Side-chain replacements in a nanobody designed against a helix-turn-helix protein

The target was a helix-turn-helix domain-containing protein from Rhodobacterales, possibly a single domain of it: MAAMNANNIGTCQANTSESCQLNWRGNMPAMTEKARPYIDIAQRLKWHRETIVGLSQADYAQSIGFKRSIYSLWEAGTHRLSLDGALALRSKYGLSLDFMYEGIDDALPMTLRNAWRDRP

The starting binder was a nanobody, numbered here sequentially along its chain: QVKLQESGGGLVQPGESLTLSCAVSVRILRILREGWYRQAPGKQREMVASIISNGFIVYLDSVKGRFTVSRDNTKNTVKLQMNSLKPEDTAIYYCNALVYANKKVRQYWGQGTQVTVSS

Predicted complex (target, then binder):
Amino acid sequence: MAAMNANNIGTCQANTSESCQLNWRGNMPAMTEKARPYIDIAQRLKWHRETIVGLSQADYAQSIGFKRSIYSLWEAGTHRLSLDGALALRSKYGLSLDFMYEGIDDALPMTLRNAWRDRP
Amino acid sequence: QVKLQESGGGLVQPGESLTLSCAVSVRILRILREGWYRQAPGKQREMVASIISNGFIVYLDSVKGRFTVSRDNTKNTVKLQMNSLKPEDTAIYYCNALVYANKKVRQYWGQGTQVTVSS
């Protein structure tokens, strides 16, 4: 008999029949990410970090007094930017709260606002 | 149109100082970020010091306390004072500016100036 591990072959739950698919390519859990309810916030943070400031996530997080591990969750869009994080970003970089949370750019400094509006 | 011209590079001994200067041909109101990058042979270009448009200054950790970046608005220049130079500071240093003009954000680079700190 083949020395294959039978544990991956024999277990199915009827109401989760997609999880019963044991062929290793067609039924591997997708590497697709889960819901990112804060993706709009994350995109504004990423734009400012990469385009305007030009820092890595680690250096950007450090510049506002946060760990990379916390900041990366904000930029992934899986976690809402915390109030403390937003206040630190406002204090250091002049990003308005309305911009970070809601995308309203009217309170940004004029050159930064124009750069956001004319982004490719 | 946008021109950045570096000067002040050279060969120095460890512990010595150099001042780099960059003449910038664009008005400060259009500048989103400006500063200095460096690239050592075989390494990626890295940020050394940046002045963000709101006046905040960012330094590479390994140069904090030794390097100082500043802008002279009357001369329209960006300077990098490099003190306590070490052999690992040897690189081509590039002036850089991020500029908003003509409905676009564009990044500009100088030609680079060599800084060599003998070992």

All structures were predicted, and each effect came from comparing computed interfaces, with nothing measured.

The first design carried K103R in the binder's CDR3, a replacement predicted to be tolerated. The lysine had rested against target D118, and the arginine formed a salt bridge with the same residue. Pairing the charges brought no evident gain, perhaps because lysine already offered a positive charge near this acid. The starting sequence remained the parent, the best design so far and the basis for the next.

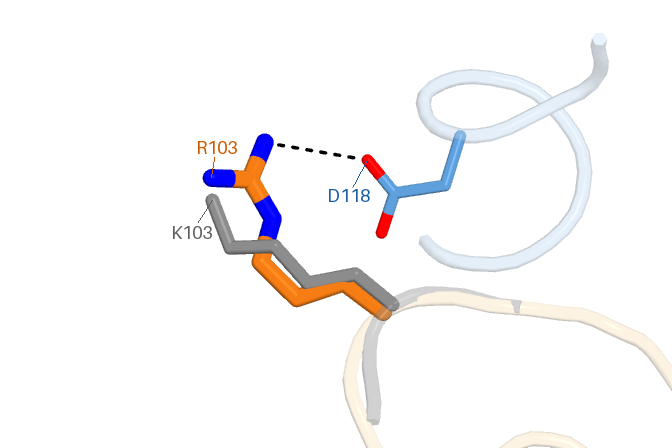
K103R beside target D118, with the old side chain in gray, the new one in orange and the target in blue. Dashes in these pictures mark polar contacts in a single prediction; the text follows the consensus of the predictions, so the two can differ.

L98I, also in CDR3, was predicted to impair binding. The leucine had packed against target I52, whereas the isoleucine only grazed target T51. Binder R33 also lost its hydrogen bond to the backbone of target T51, and binder K103 lost contact with target D118. Since the two isomers are similarly hydrophobic, shape was the likely cause: isoleucine branches closer to the main chain. Leucine was retained.

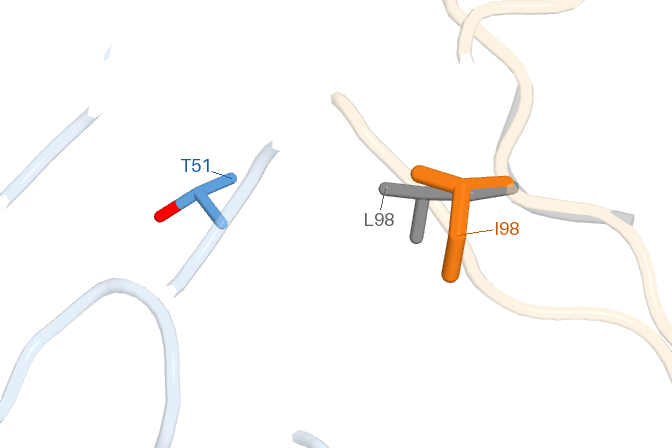
L98I near target T51, with the old binder laid onto the new pose.

With L29S in CDR1, predicted binding was improved. Both residues hydrogen-bonded to target T111 through their own backbone, an interaction that did not require the leucine side chain. The contact gained lay elsewhere, between binder Y100 and target T111. A small polar residue may have let the loops settle differently against this helix, although the contacts did not establish that. This design became the parent.

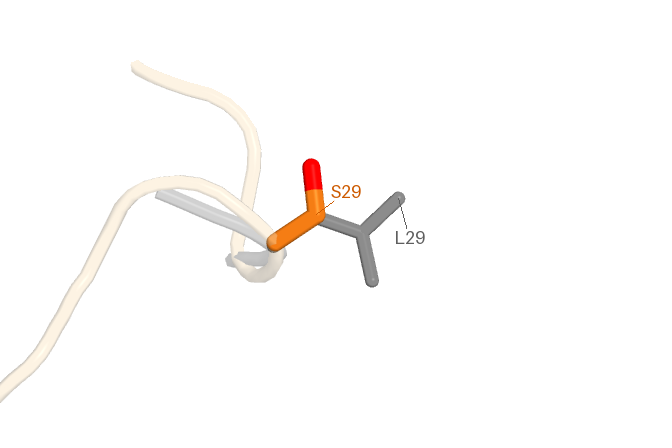
L29S, with no target residue close enough to be drawn.

The CDR3 replacement N102G was inferior to the new parent by the score and was dropped. Neither residue made a consistent contact with the target, so the contacts did not explain the loss. Glycine may have loosened the loop that presents binder Y100 and K103.

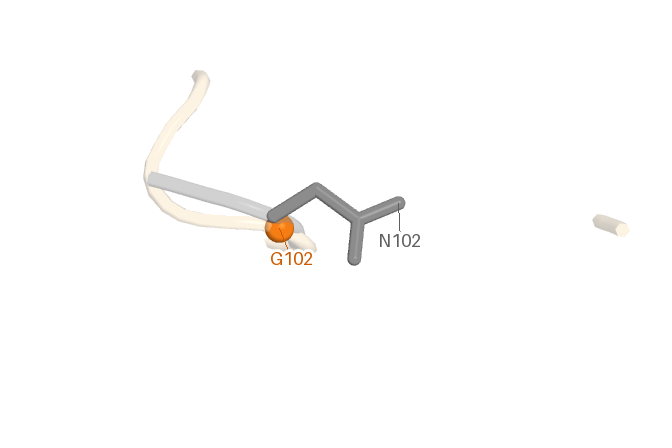
N102G, with no target residue near enough to be shown.

L98I was tried again, now alongside S29, and predicted binding was reduced. As before, packing against target I52 gave way to a glancing contact with target T51. The same result in a second background strengthened the inference that this site suited the shape of leucine, which stayed in place.

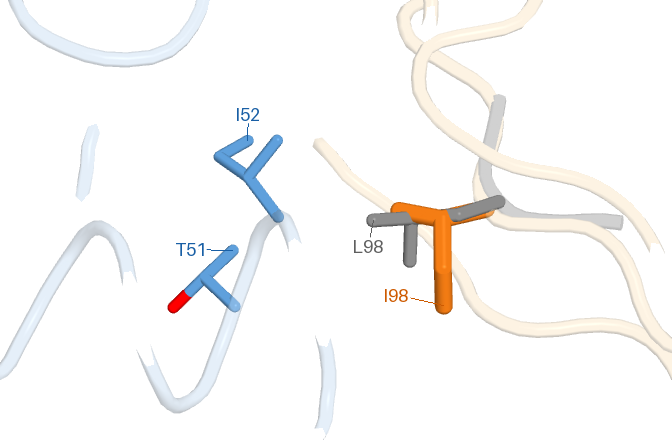
L98I with target T51 and I52.

R30S in CDR1 left predicted binding essentially unchanged. Arginine and serine each merely brushed target T111, which suggested that neither length nor positive charge contributed much at this peripheral position. The replacement was not carried forward.

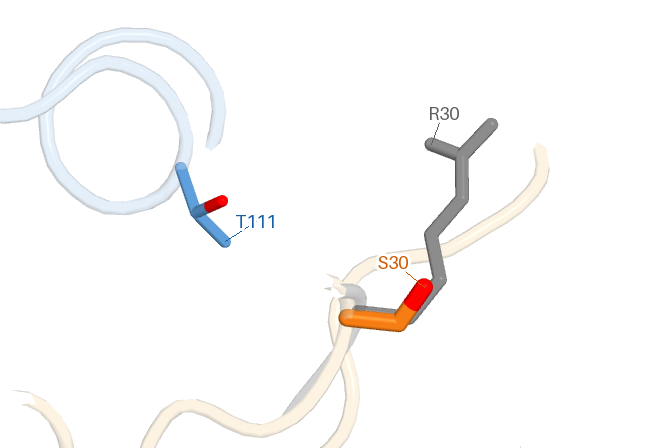
R30S beside target T111.

R33F, in the same loop, was predicted to be severely damaging. In the parent, the arginine lay against target I52 and V53 and hydrogen-bonded to the backbone of target I52. With phenylalanine, the binder could not be placed reliably, so no new contacts could be assigned. These target residues lie at the end of a helix, where backbone carbonyls are often free to accept hydrogen bonds. A phenyl ring has no donor to offer them, which may account for the loss. The parent kept R33.

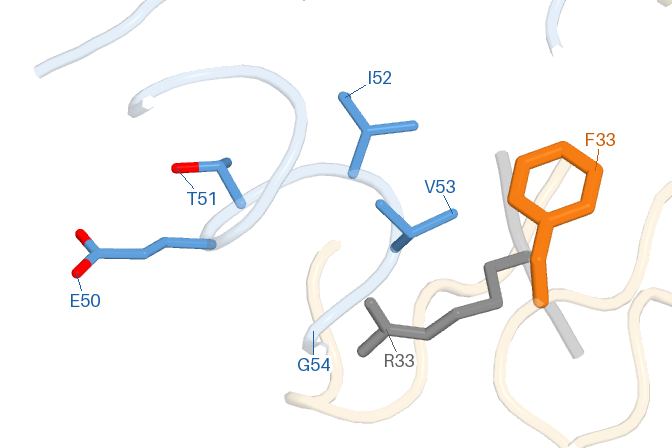
R33F with target residues E50 to G54.

In CDR2, F56E was predicted to be tolerated. The phenylalanine had packed against target K92 and Y93. The glutamate kept the contact with K92 and added a salt bridge to it, but no longer reached Y93. The charge pair plausibly offset the lost aromatic packing, and the parent stayed as it was.

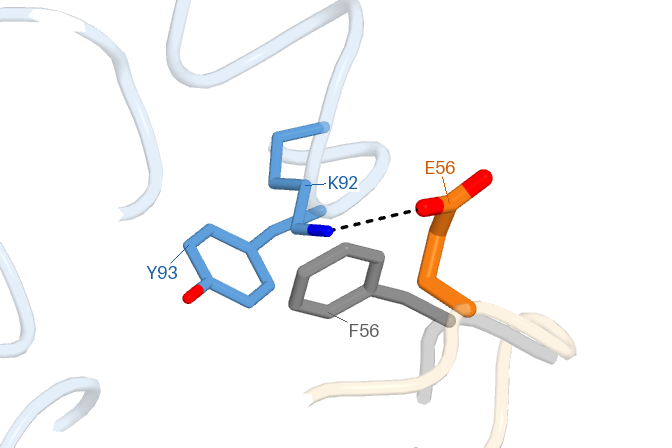
F56E with target K92 and Y93.

Predicted binding was greatly reduced by R33V in CDR1. The arginine's hydrogen bond and packing at target I52 and V53 disappeared, and the binder adopted a different pose in which the valine met target Y93. Valine is short and its side chain cannot donate a hydrogen bond. Taken with the phenylalanine result, this suggested that hydrophobicity alone could not hold the position, and the design was set aside.

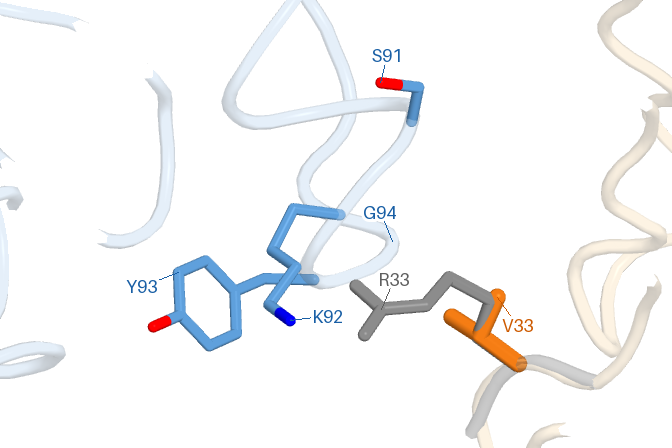
R33V with target residues S91 to G94, the old binder laid onto the new pose.

The design bearing Y100N in CDR3 was inferior by the score. The tyrosine had stretched along a target helix, touching T111, N114, A115 and D118 and hydrogen-bonding to D118. Asparagine preserved the bond and the contact with D118 but none of the rest, and binder L32 also lost its packing against target L112. The broad surface of the ring therefore seemed to matter beyond its hydrogen bond. Tyrosine was retained.

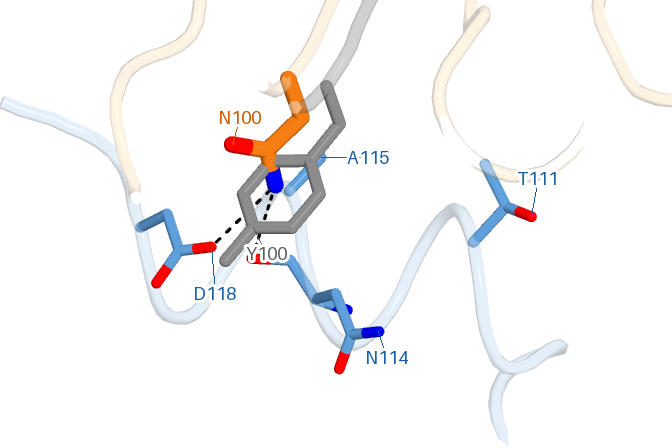
Y100N with target T111, N114, A115 and D118.

F56T in CDR2 was predicted to be advantageous. Like phenylalanine, threonine packed against both target K92 and Y93, and it added a hydrogen bond to the backbone of K92. Glutamate had obtained a polar interaction at the cost of the Y93 contact, whereas threonine obtained one while keeping it, which probably explained their different outcomes. The L29S/F56T design became the parent.

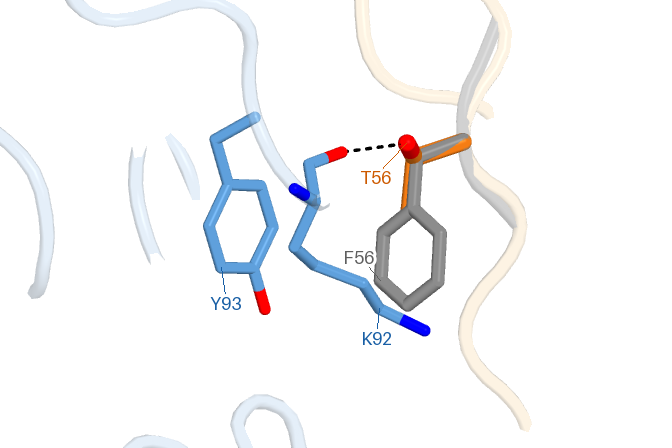
F56T with target K92 and Y93.

Against this parent, R33E in CDR1 was predicted to impair binding severely and was discarded. The arginine had hydrogen-bonded to the backbone of target T51 and I52 while lying against target I52 and V53. The glutamate design yielded no trustworthy arrangement of the complex. A carboxylate would be poorly matched to carbonyl oxygens at the end of a helix, and like phenylalanine and valine it lacked arginine's donors.

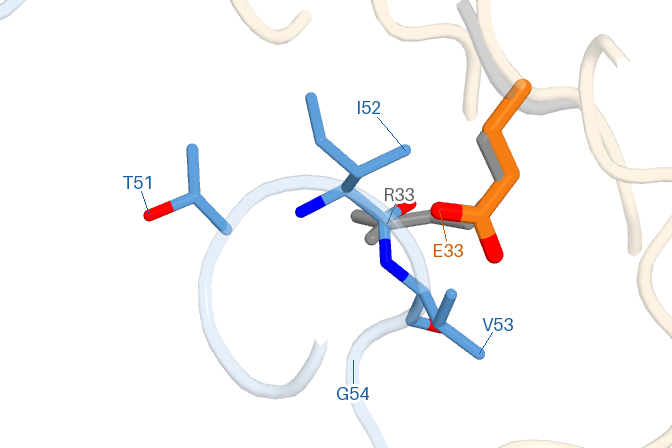
R33E with target residues T51 to G54, the variant laid onto the earlier design's pose.

L98N in CDR3 was far inferior by the score. The asparagine exchanged leucine's packing against target I52 for a hydrogen bond to the backbone of target T51, and binder V105 gained a contact with that threonine. These additions apparently did not repay the lost hydrophobic contact or the cost of removing water from an amide. Both isoleucine and asparagine had thus given up target I52 and fared worse, and leucine was kept.

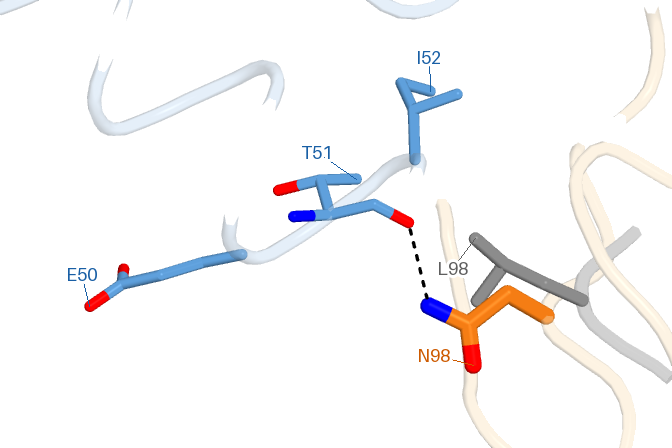
L98N with target E50, T51 and I52.

I52G, in the binder's CDR2, sharply reduced predicted binding. The isoleucine had sat against target V53, and with glycine the placement of the binder became uncertain. Removing the side chain presumably eliminated a hydrophobic contact and may also have made the loop more flexible, two effects that this design could not separate. The parent was unchanged.

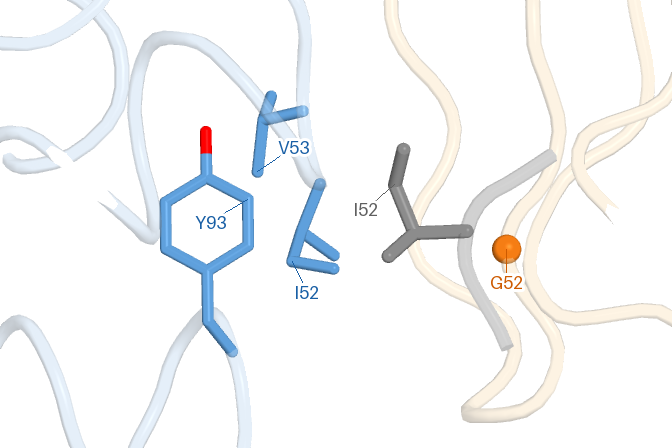
Binder I52G with target I52, V53 and Y93, the variant laid onto the earlier design's pose.

The CDR1 replacement L32Y was predicted to be highly damaging. The leucine had bridged two parts of the target, contacting I52 on one helix and T111, L112 and A115 on another. No dependable pose emerged for the tyrosine design. Its larger, rigid ring and polar hydroxyl may have fitted poorly into this mostly nonpolar site, and leucine was retained.

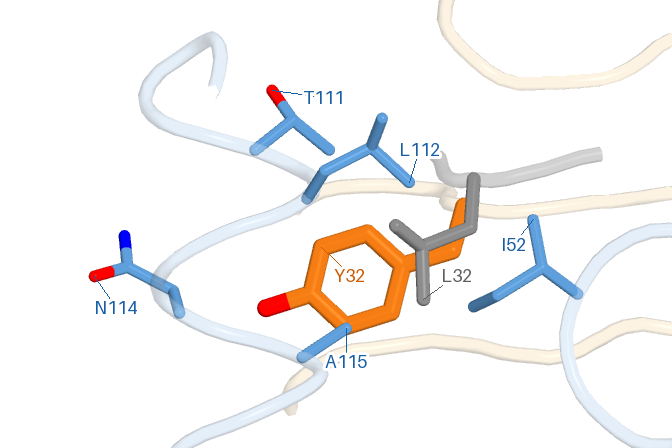
L32Y with target I52, T111, L112, N114 and A115.

With R30Q in CDR1, predicted binding was about the same as for the parent. Glutamine, like arginine, made only marginal contact with target T111. Binder R33 lost its packing against target I52, without an evident penalty. As with serine, the side chain at position 30 appeared to matter little, and the replacement was not adopted.

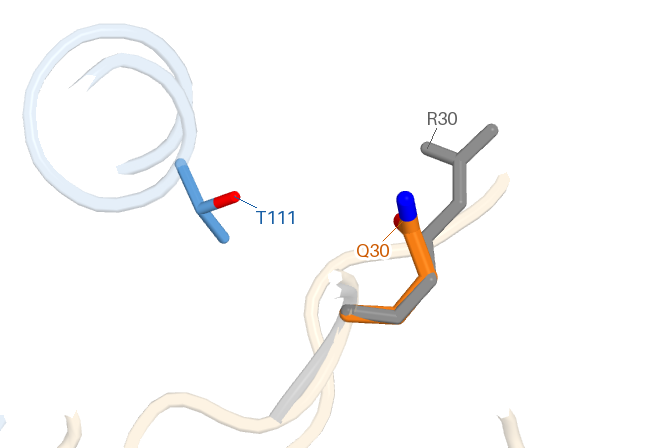
R30Q beside target T111.

The best design overall was L29S/F56T, which had a confidently predicted interface and was far superior to the starting nanobody by the score: QVKLQESGGGLVQPGESLTLSCAVSVRISRILREGWYRQAPGKQREMVASIISNGTIVYLDSVKGRFTVSRDNTKNTVKLQMNSLKPEDTAIYYCNALVYANKKVRQYWGQGTQVTVSS

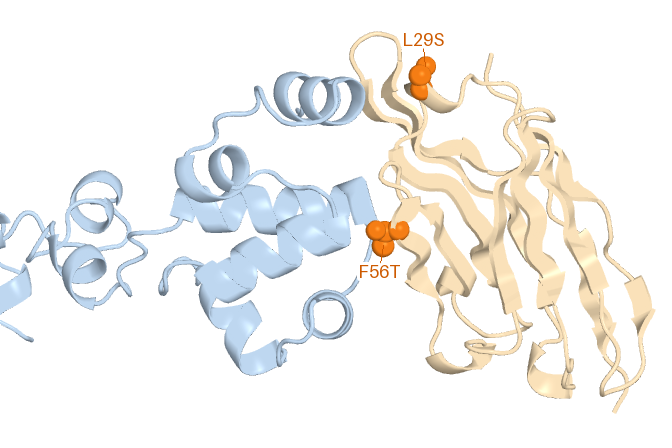
The whole final complex, with the target in pale blue, the binder in pale orange and the side chains of L29S/F56T as orange spheres.

Taken together, the predictions favored a binder that combined well-fitted aliphatic side chains with hydrogen bonds to the target backbone. The target segment from T51 to V53 appeared central. It called for a long, positively charged donor at binder position 33, supplied by arginine, together with leucine at binder positions 32 and 98 and isoleucine at binder position 52. Along the target helix from T111 to D118, the broad ring of binder Y100 was preferred to a small amide. Beside target K92 and Y93, the favored residue at binder position 56 was threonine, which both packed and hydrogen-bonded, while serine was preferred to leucine at binder position 29. Binder N54, V58 and V105 also contacted the target but were never varied.

The predictions disfavored nonpolar or acidic residues at binder position 33, a bulky ring at 32, altered branching or a polar amide at 98, and glycine at 52 or 102. Binder positions 30 and 103 tolerated the replacements tried. New salt bridges brought no clear predicted gain, and an added side-chain hydrogen bond was favored only where the existing packing was preserved.